# Designing an antibody Fv against archaeal translation initiation factor 1A

The target is translation initiation factor 1A from Archaea, possibly a single domain of it.

Target sequence: MAESSKKNKKGNRHSHNRPDEKIRLPKGEELFGIVDTRLGMGKSRIRCSDGKERICRVPGALKRRLWVRPNNIVIIKPWEYEGDRKGDILFNYTPIQIKWLKKEGHLKELLEQEEF

Starting Fv: VH: QVQLVQSGAEVKKPGSSVKVSCKASGYTFTKYWTHWVRQAPGQGLEWMGIIRVSDNLKYYNQRFKGRVTITADESTSTAYMELSSLRSEDTAVYYCARQLFGDYEEDYWGQGTLVTVSS VL: DIVMTQTPLSLSVTPGQPASISCRSSQSVVDNLGDDDLHWYLQKPGQSPQLLIYKASNRASGVPDRFSGSGSGTDFTLKISRVEAEDVGVYYCMQDEFTPVTFGQGTKLEIK

This is the structural model for those sequences.
């Protein structure tokens, strides 16, 4: 689990109203993404905050801890080769975290790409 | 070869604003993050915020409560940090630095800009 | 905010002797892939900070091998195997796994 070092092993009501909770954010070349469809074999089509669509997988080290579904907001890291089309999924945000990200304006470009 | 050159020292009155520039050279400015860190006289380092130029992704230290604005101009490879509603405790040396997130072996800092806030 | 606590806050060391600085974070700074996002900086007198160690144990470019970093999770150590006069300054640990990025208070190293 990406946040296994945090203490919230069971705290349902404790976690969603805590002030000052730190939220993991994209670093380096990482991007926000929204899961479009699951493709099987641990792969998903992700629409990324840089306007590109990528086929992304959960790396082996995270396979048992990280699951994604359509419309989840994730952190992805483009691959060194074919990075415009492929990447790794590194984190999956909770609904509370997504609300915070929207409030801070971090998802603006991603959500604008989904205009109906 | 990599260089971050900051604007010169400033003396400001309380309640005014300051905008410090940081001109980057020797690397692809848009591929990296630029941080702003300050240091009050005799004190430690305090992170103010960061920008990734390529997509204008910004994170701020909430201790400044929206007083800090970080921007970048790709055409001049220059980052800016603006701090408004200045107080005497904002007297510090302000640094820009390339990249504190991600995989890297190197880190580069500007020379620092002294901002003095006095009545 | 993640609090980074350094000990000691001041060191006076005879040249050629080892030095050790501890940094403790108020919560784990390990990322999803198991890397510790804990870094060490030196600020020499009158200079900008410079990176010494990144991700707990990796020496930055140009840093002498007498500097080493160790630890994981919440407990980290910077060691200087043989202190030299040029090592004088203030040492900071820093975490950038979570925003805001936070620094330790600093450890001032002086030559005795």
């Amino acid at each position: 689990m990406a946040e296994s070092s945090k203490k919230n092993k069971k705290g349902n009501r404790h976690s969603h109203n805590r002030p000052d909770e730190k939220i993991r954010l994209p670093k380096g070349e990482e991007l926000f993404g929204i899961v479009d469809t699951r493709l099987g074999m641990g792969k998903s089509r992700i629409r990324c905050s840089d306007g590109k669509e990528r086929i992304c997988r959960v790396p082996g080290a995270l396979k048992r801890r990280l699951w994604v579904r359509p419309n989840n907001i994730v952190i992805i890291k483009p691959w060194e080769y074919e990075g415009d089309r492929k990447g790794d999924i590194l984190f999956n945000y909770t609904p509370i975290q997504i609300k915070w990200l929207k409030k801070e304006g971090h998802l603006k470009e991603l959500l604008e790409q989904e205009e109906f | 070869q990599v260089q971050l050159v900051q604007s010169g020292a400033e003396v400001k009155k309380p309640g005014s604003s300051v905008k410090v520039s940081c001109k980057a050279s020797g690397y692809t400015f848009t591929k990296y993050w630029t941080h702003w860190v300050r240091q009050a006289p005799g004190q430690g380092l305090e992170w103010m915020g960061i920008i990734r130029v390529s997509d204008n992704l910004k994170y701020y230290n909430q201790r400044f409560k929206g007083r800090v604005t970080i921007t970048a101009d790709e055409s001049t490879s220059t980052a800016y940090m603006e701090l408004s509603s200045l107080r005497s405790e904002d007297t510090a040396v302000y640094y820009c630095a390339r990249q504190l997130f991600g995989d890297y072996e190197e880190d580069y800092w500007g020379q620092g800009t002294l901002v003095t806030v006095s009545s | 905010d993640i609090v980074m606590t350094q000990t000691p806050l001041s060191l006076s060391v005879t040249p050629g002797q080892p030095a050790s600085i501890s940094c403790r974070s108020s919560q784990s700074v390990v990322d999803n892939l198991g890397d510790d996002d804990l870094h060490w900086y030196l600020q020499k007198p009158g200079q900008s900070p410079q990176l010494l160690i990144y991700k707990a144990s990796n020496r930055a470019s140009g840093v002498p091998d007498r500097f080493s970093g160790s630890g994981s999770g919440t407990d980290f150590t910077l060691k200087i195997s043989r202190v030299e006069a040029e090592d004088v300054g203030v040492y900071y640990c820093m975490q950038d796994e979570f925003t805001p990025v936070t620094f330790g208070q600093g450890t001032k190293l002086e030559i005795k």

All structures and binding effects described here, however plausible, are computed predictions and not measurements.

## 1. H:F101G

The first variant, H:F101G, is predicted to bind better than the starting design. (H: and L: mark the binder's heavy and light chains, each numbered sequentially; target residues have no prefix.)

In CDR-H3, H:F101 rests against K27, whereas glycine makes no lasting contact. Elsewhere, H:D103 gains a salt bridge to K77 and H:D55 meets S49, while L:T99 loses its packing on L25. Removing the ring may let the loop settle differently. This variant becomes the incumbent, the design on which further edits are made.

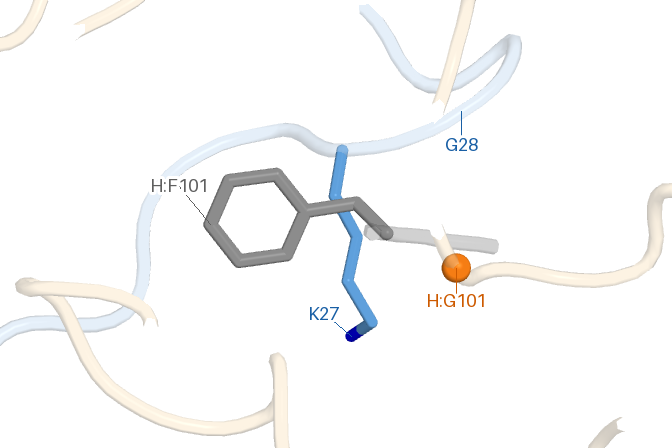
H:F101G beside K27 and G28, with the old side chain gray, the new one orange and target residues blue. Only one of the repeated predictions is pictured each time, with dashes for its possible hydrogen bonds; only those that persist from model to model count as bonds in the text.

## 2. H:Y59M

With H:Y59M, predicted affinity falls sharply. This CDR-H2 tyrosine lies against target L25 and H106 and hydrogen-bonds to the P26 backbone. The variant cannot be placed reliably, so its contacts are unknown, but a flexible methionine may substitute poorly for the broad, rigid ring. The incumbent stays.

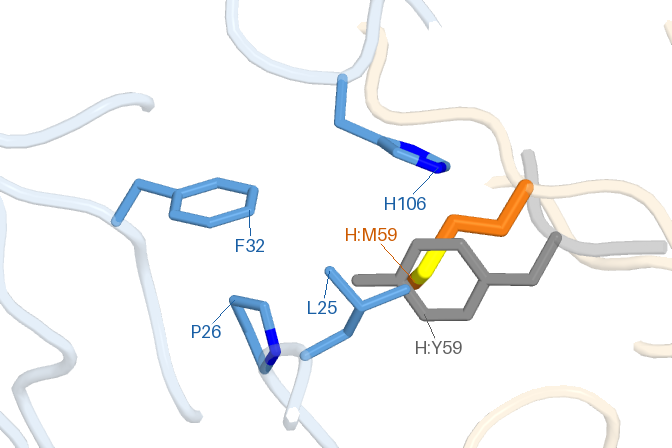
H:Y59M with target L25, P26, F32 and H106.

## 3. H:W33T

H:W33T is computed to be unfavorable. In CDR-H1, tryptophan packs against G28 and hydrogen-bonds to its backbone, while threonine only grazes it. H:L57 also loses target H106, although H:N56 gains E109. The small, polar replacement probably fills this space too poorly, and the edit is dropped.

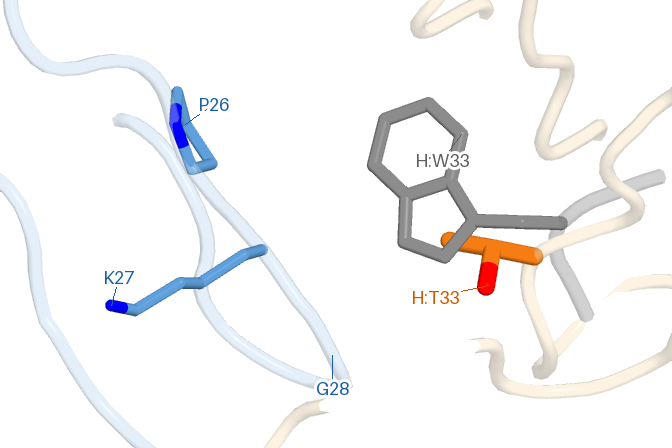
H:W33T next to P26, K27 and G28.

## 4. H:R52N

The H:R52N variant is predicted to bind far worse. Arginine reaches from CDR-H2 to hydrogen-bond with the backbones of G28 and E30. No dependable complex emerges with asparagine, which is plausibly too short to bridge the same groups. The incumbent keeps its arginine.

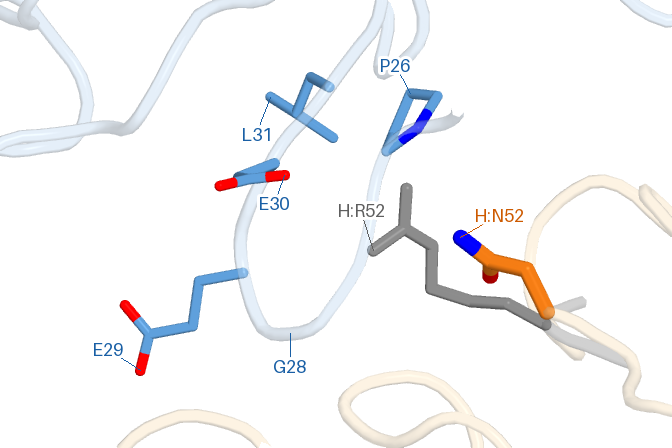
H:R52N, laid onto the incumbent's pose, near P26, G28, E29, E30 and L31.

## 5. L:L33F/L:T99N

The pair L:L33F/L:T99N is computed to be strongly unfavorable. In CDR-L1, L:L33 sits on a hydrophobic patch of P59, L62 and L90; in CDR-L3, L:T99 only brushes L25. Phenylalanine might crowd the patch, but the variant's placement is uncertain and neither edit is tested alone. Both are discarded.

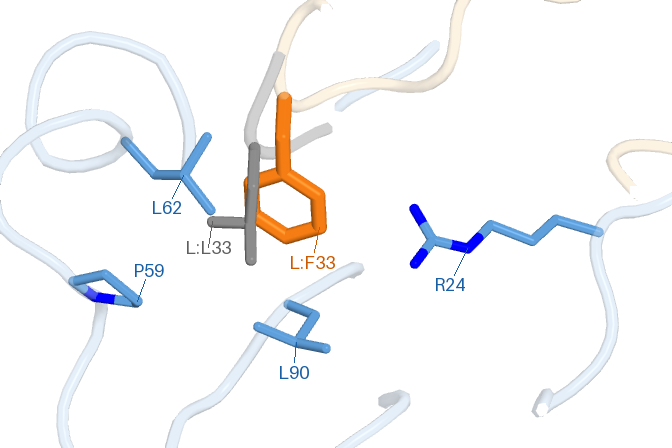
L:L33F with R24, P59, L62 and L90.

## 6. H:N56H/L:Q27R

Predicted affinity falls steeply with H:N56H/L:Q27R. In the incumbent, H:N56 of CDR-H2 hardly reaches E109, and L:Q27 of CDR-L1 has no stable partner. The variant yields no trustworthy binding geometry, and these sparse contacts do not explain so large a loss. The incumbent stands.

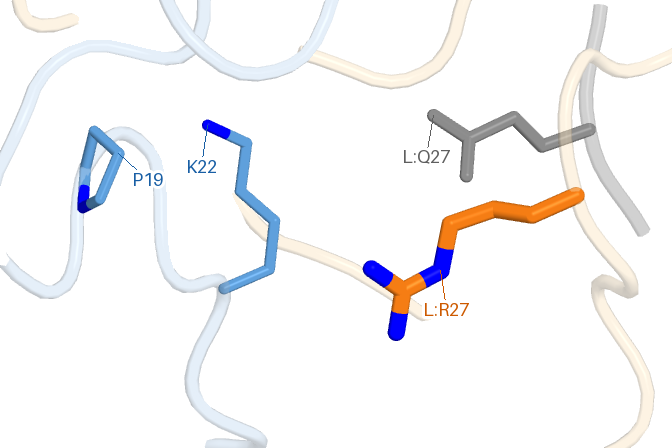
L:Q27R near P19 and K22.

## 7. L:D37Y

L:D37Y leaves predicted affinity about unchanged. The CDR-L1 aspartate forms a salt bridge with K27, whereas tyrosine packs against that lysine; the bridge from L:E97 to R24 also disappears. Lysine has a long hydrocarbon stem, so packing may compensate for the lost charge pairing. The edit is not carried forward.

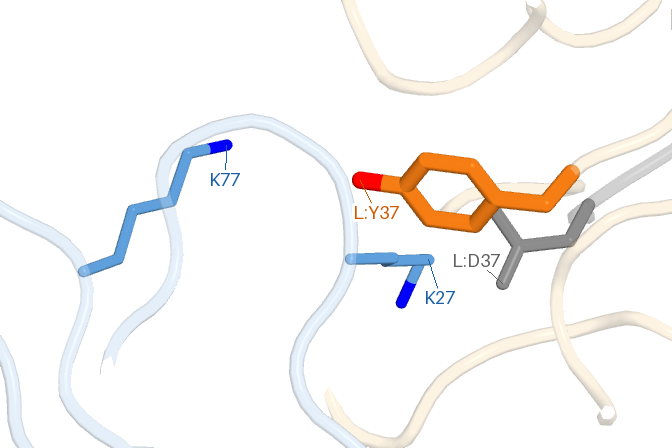
L:D37Y with K27 and K77.

## 8. H:W33I/L:V30E

H:W33I/L:V30E is computed to be favorable. Isoleucine trades tryptophan's G28 contacts for packing on K27, while position L:30 in CDR-L1 only skims R24 before and after. H:Q99 now packs against G28, H:L57 shifts from target H106 to P26, and L:T99 gains a backbone-to-backbone hydrogen bond with I23. H:Y59 loses its bond to P26, suggesting that this bond is dispensable.

The gain may come from this broad resettling and cannot be assigned to either edit. Both enter the new incumbent.

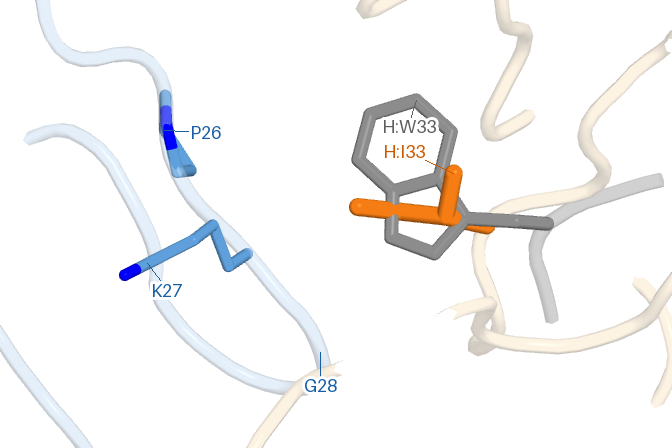
H:W33I beside P26, K27 and G28.

## 9. H:R52S/L:L33F

The H:R52S/L:L33F variant is predicted to bind much worse. It replaces both the arginine bonded to the G28 and E30 backbones and the leucine on P59, L62 and L90, and it has no reliable docked arrangement. Both positions also change in earlier large losses, so either edit could be responsible. Neither is kept.

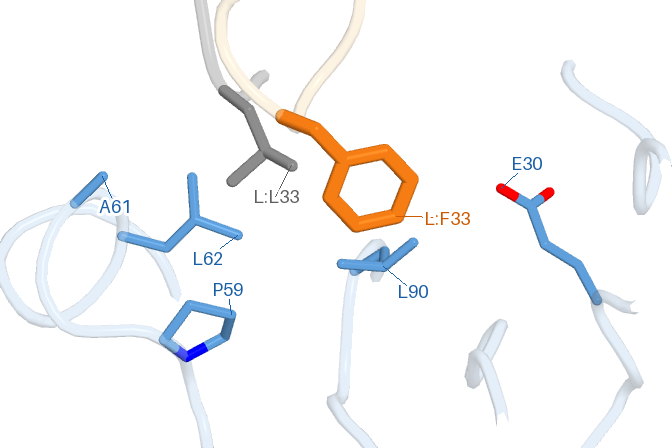
L:L33F, with the variant laid onto the incumbent's pose, near P59, A61, L62 and L90.

## 10. H:K58V

Predicted affinity falls with H:K58V. The CDR-H2 lysine makes only glancing contact with target H106 and L107. Valine forms a hydrogen bond to H106 through its own backbone, and H:N56 gains one to E109. These added bonds do not account for the decline. The incumbent is retained.

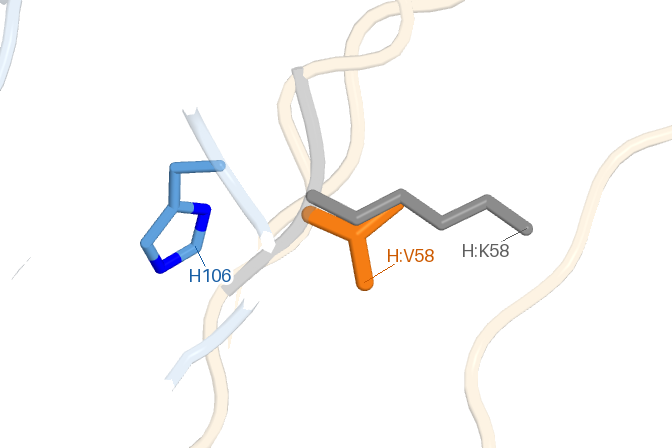
H:K58V next to target H106.

## 11. L:N32M/L:T99W

L:N32M/L:T99W is computed to be unfavorable. In CDR-L1, methionine preserves the backbone hydrogen bond to R65 and meets F91, but gives up asparagine's packing on L62 and its bond to the L90 backbone. Tryptophan keeps contact with L25 but loses the backbone pairing with I23. Elsewhere, H:Y104 gains a bond to the E29 backbone and H:L57 leaves P26. The lost hydrogen bonds may contribute, though the edits cannot be separated. Both are dropped.

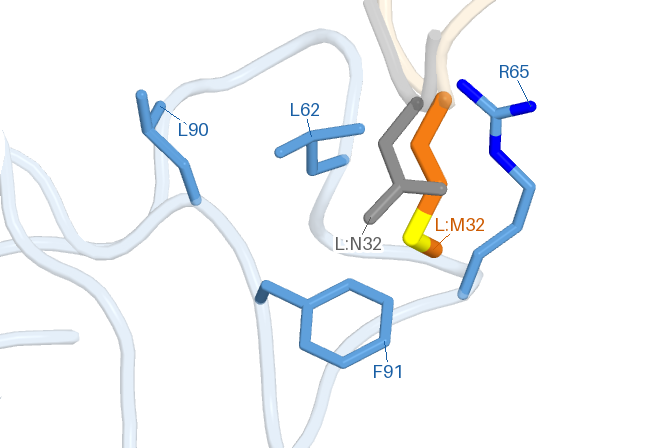
L:N32M among L62, R65, L90 and F91.

## 12. H:Y104D/L:N32L

The H:Y104D/L:N32L variant is predicted to bind about as well as the incumbent. In CDR-H3, H:Y104 packs against E29 and hydrogen-bonds to it, whereas aspartate has no persistent contact. Leucine at L:32 retains only the backbone bond to R65. Either the lost contacts matter little or the edits offset each other. The incumbent stays.

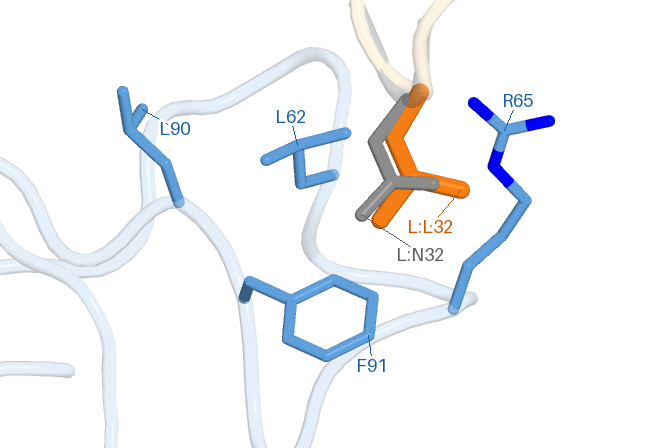
L:N32L with L62, R65, L90 and F91.

## 13. H:Y104S/L:T99A

Predicted affinity rises with H:Y104S/L:T99A. Serine gives up tyrosine's contacts with E29. Alanine keeps both the I23 backbone pairing and the packing on L25, so neither appears to need threonine's hydroxyl. H:Y59 gains contact with W100. Smaller side chains may allow a closer fit, but the credit belongs to the pair. This variant becomes the incumbent.

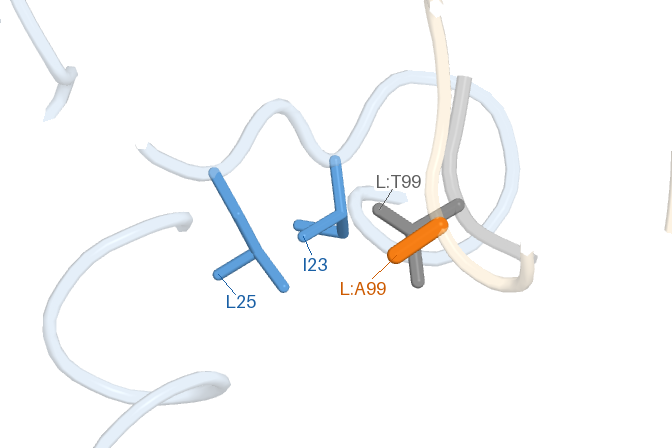
L:T99A beside I23 and L25.

## 14. H:I33F/L:D96I

H:I33F/L:D96I is computed to be roughly neutral. Phenylalanine covers P26 as well as K27, while isoleucine in CDR-L3 loses most of aspartate's contact with K27. H:K65 gains a salt bridge to E104, L:D37 packs against K27 and L:F98 meets I23, but H:Q99 loses a hydrogen bond to the G28 backbone. Gains and losses seem to balance, and neither edit is adopted.

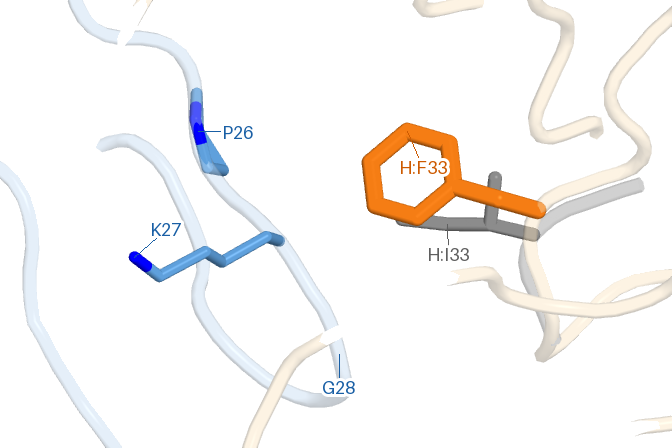
H:I33F with P26, K27 and G28.

## 15. H:S54L/L:D96S

Predicted affinity holds about level with H:S54L/L:D96S. In CDR-H2, leucine packs against D50, which serine scarcely reaches, while the shorter side chain at L:96 largely withdraws from K27. H:Y59 gains I23 and L:I2 gains K22, but the bond from H:Q99 to G28 is again lost. These changes may cancel, and the incumbent remains.

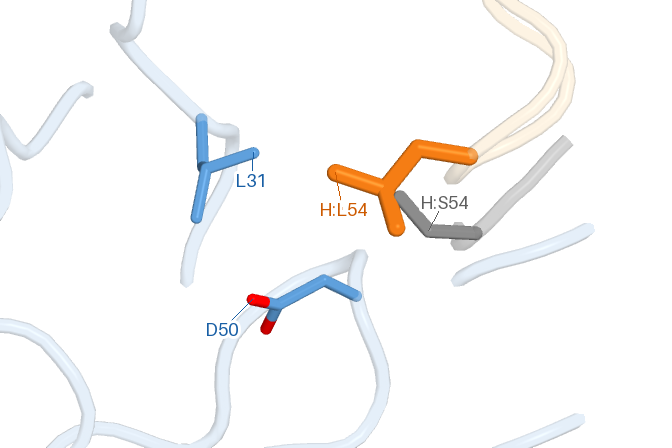
H:S54L near L31 and D50.

## The final design and what the target wants

The best design is variant 13, carrying H:W33I/H:F101G/H:Y104S/L:V30E/L:T99A. It is predicted to bind far better than the start, with moderate confidence in the modelled interface.

Final Fv: VH: QVQLVQSGAEVKKPGSSVKVSCKASGYTFTKYITHWVRQAPGQGLEWMGIIRVSDNLKYYNQRFKGRVTITADESTSTAYMELSSLRSEDTAVYYCARQLGGDSEEDYWGQGTLVTVSS VL: DIVMTQTPLSLSVTPGQPASISCRSSQSVEDNLGDDDLHWYLQKPGQSPQLLIYKASNRASGVPDRFSGSGSGTDFTLKISRVEAEDVGVYYCMQDEFAPVTFGQGTKLEIK

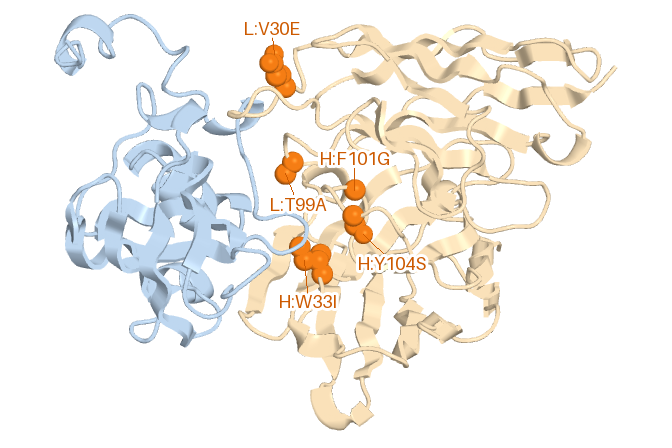
The whole final complex, with the target pale blue, the binder pale orange and side chains that differ from the start as orange spheres.

The predictions favor a binder that grips the target loop from K22 to E30. H:52 suits a long hydrogen-bond donor, arginine, facing the G28 and E30 backbones, and H:59 suits an aromatic ring against L25 and W100. H:33 accommodates sizeable hydrophobic side chains, with isoleucine resting on K27. Acidic residues meet the target's positive charges: L:D37 and L:E97 at K27, L:E97 at R24, and H:D103 at K77. Tyrosine is also tolerated at L:37.

Around this core, the predictions favor keeping L:N32 and L:L33 against L62 and preserving the backbone pairing of L:99 with I23. They also favor small residues: glycine at H:101 and, as a pair, serine at H:104 and alanine at L:99.

They argue against shortening H:R52, methionine at H:59, threonine at H:33 and valine at H:58. L:L33F, H:N56H/L:Q27R and L:N32M/L:T99W also warrant caution, although all are seen only in paired edits. On this target, adding contacts does not by itself raise predicted affinity, and trimming a bulky side chain sometimes does.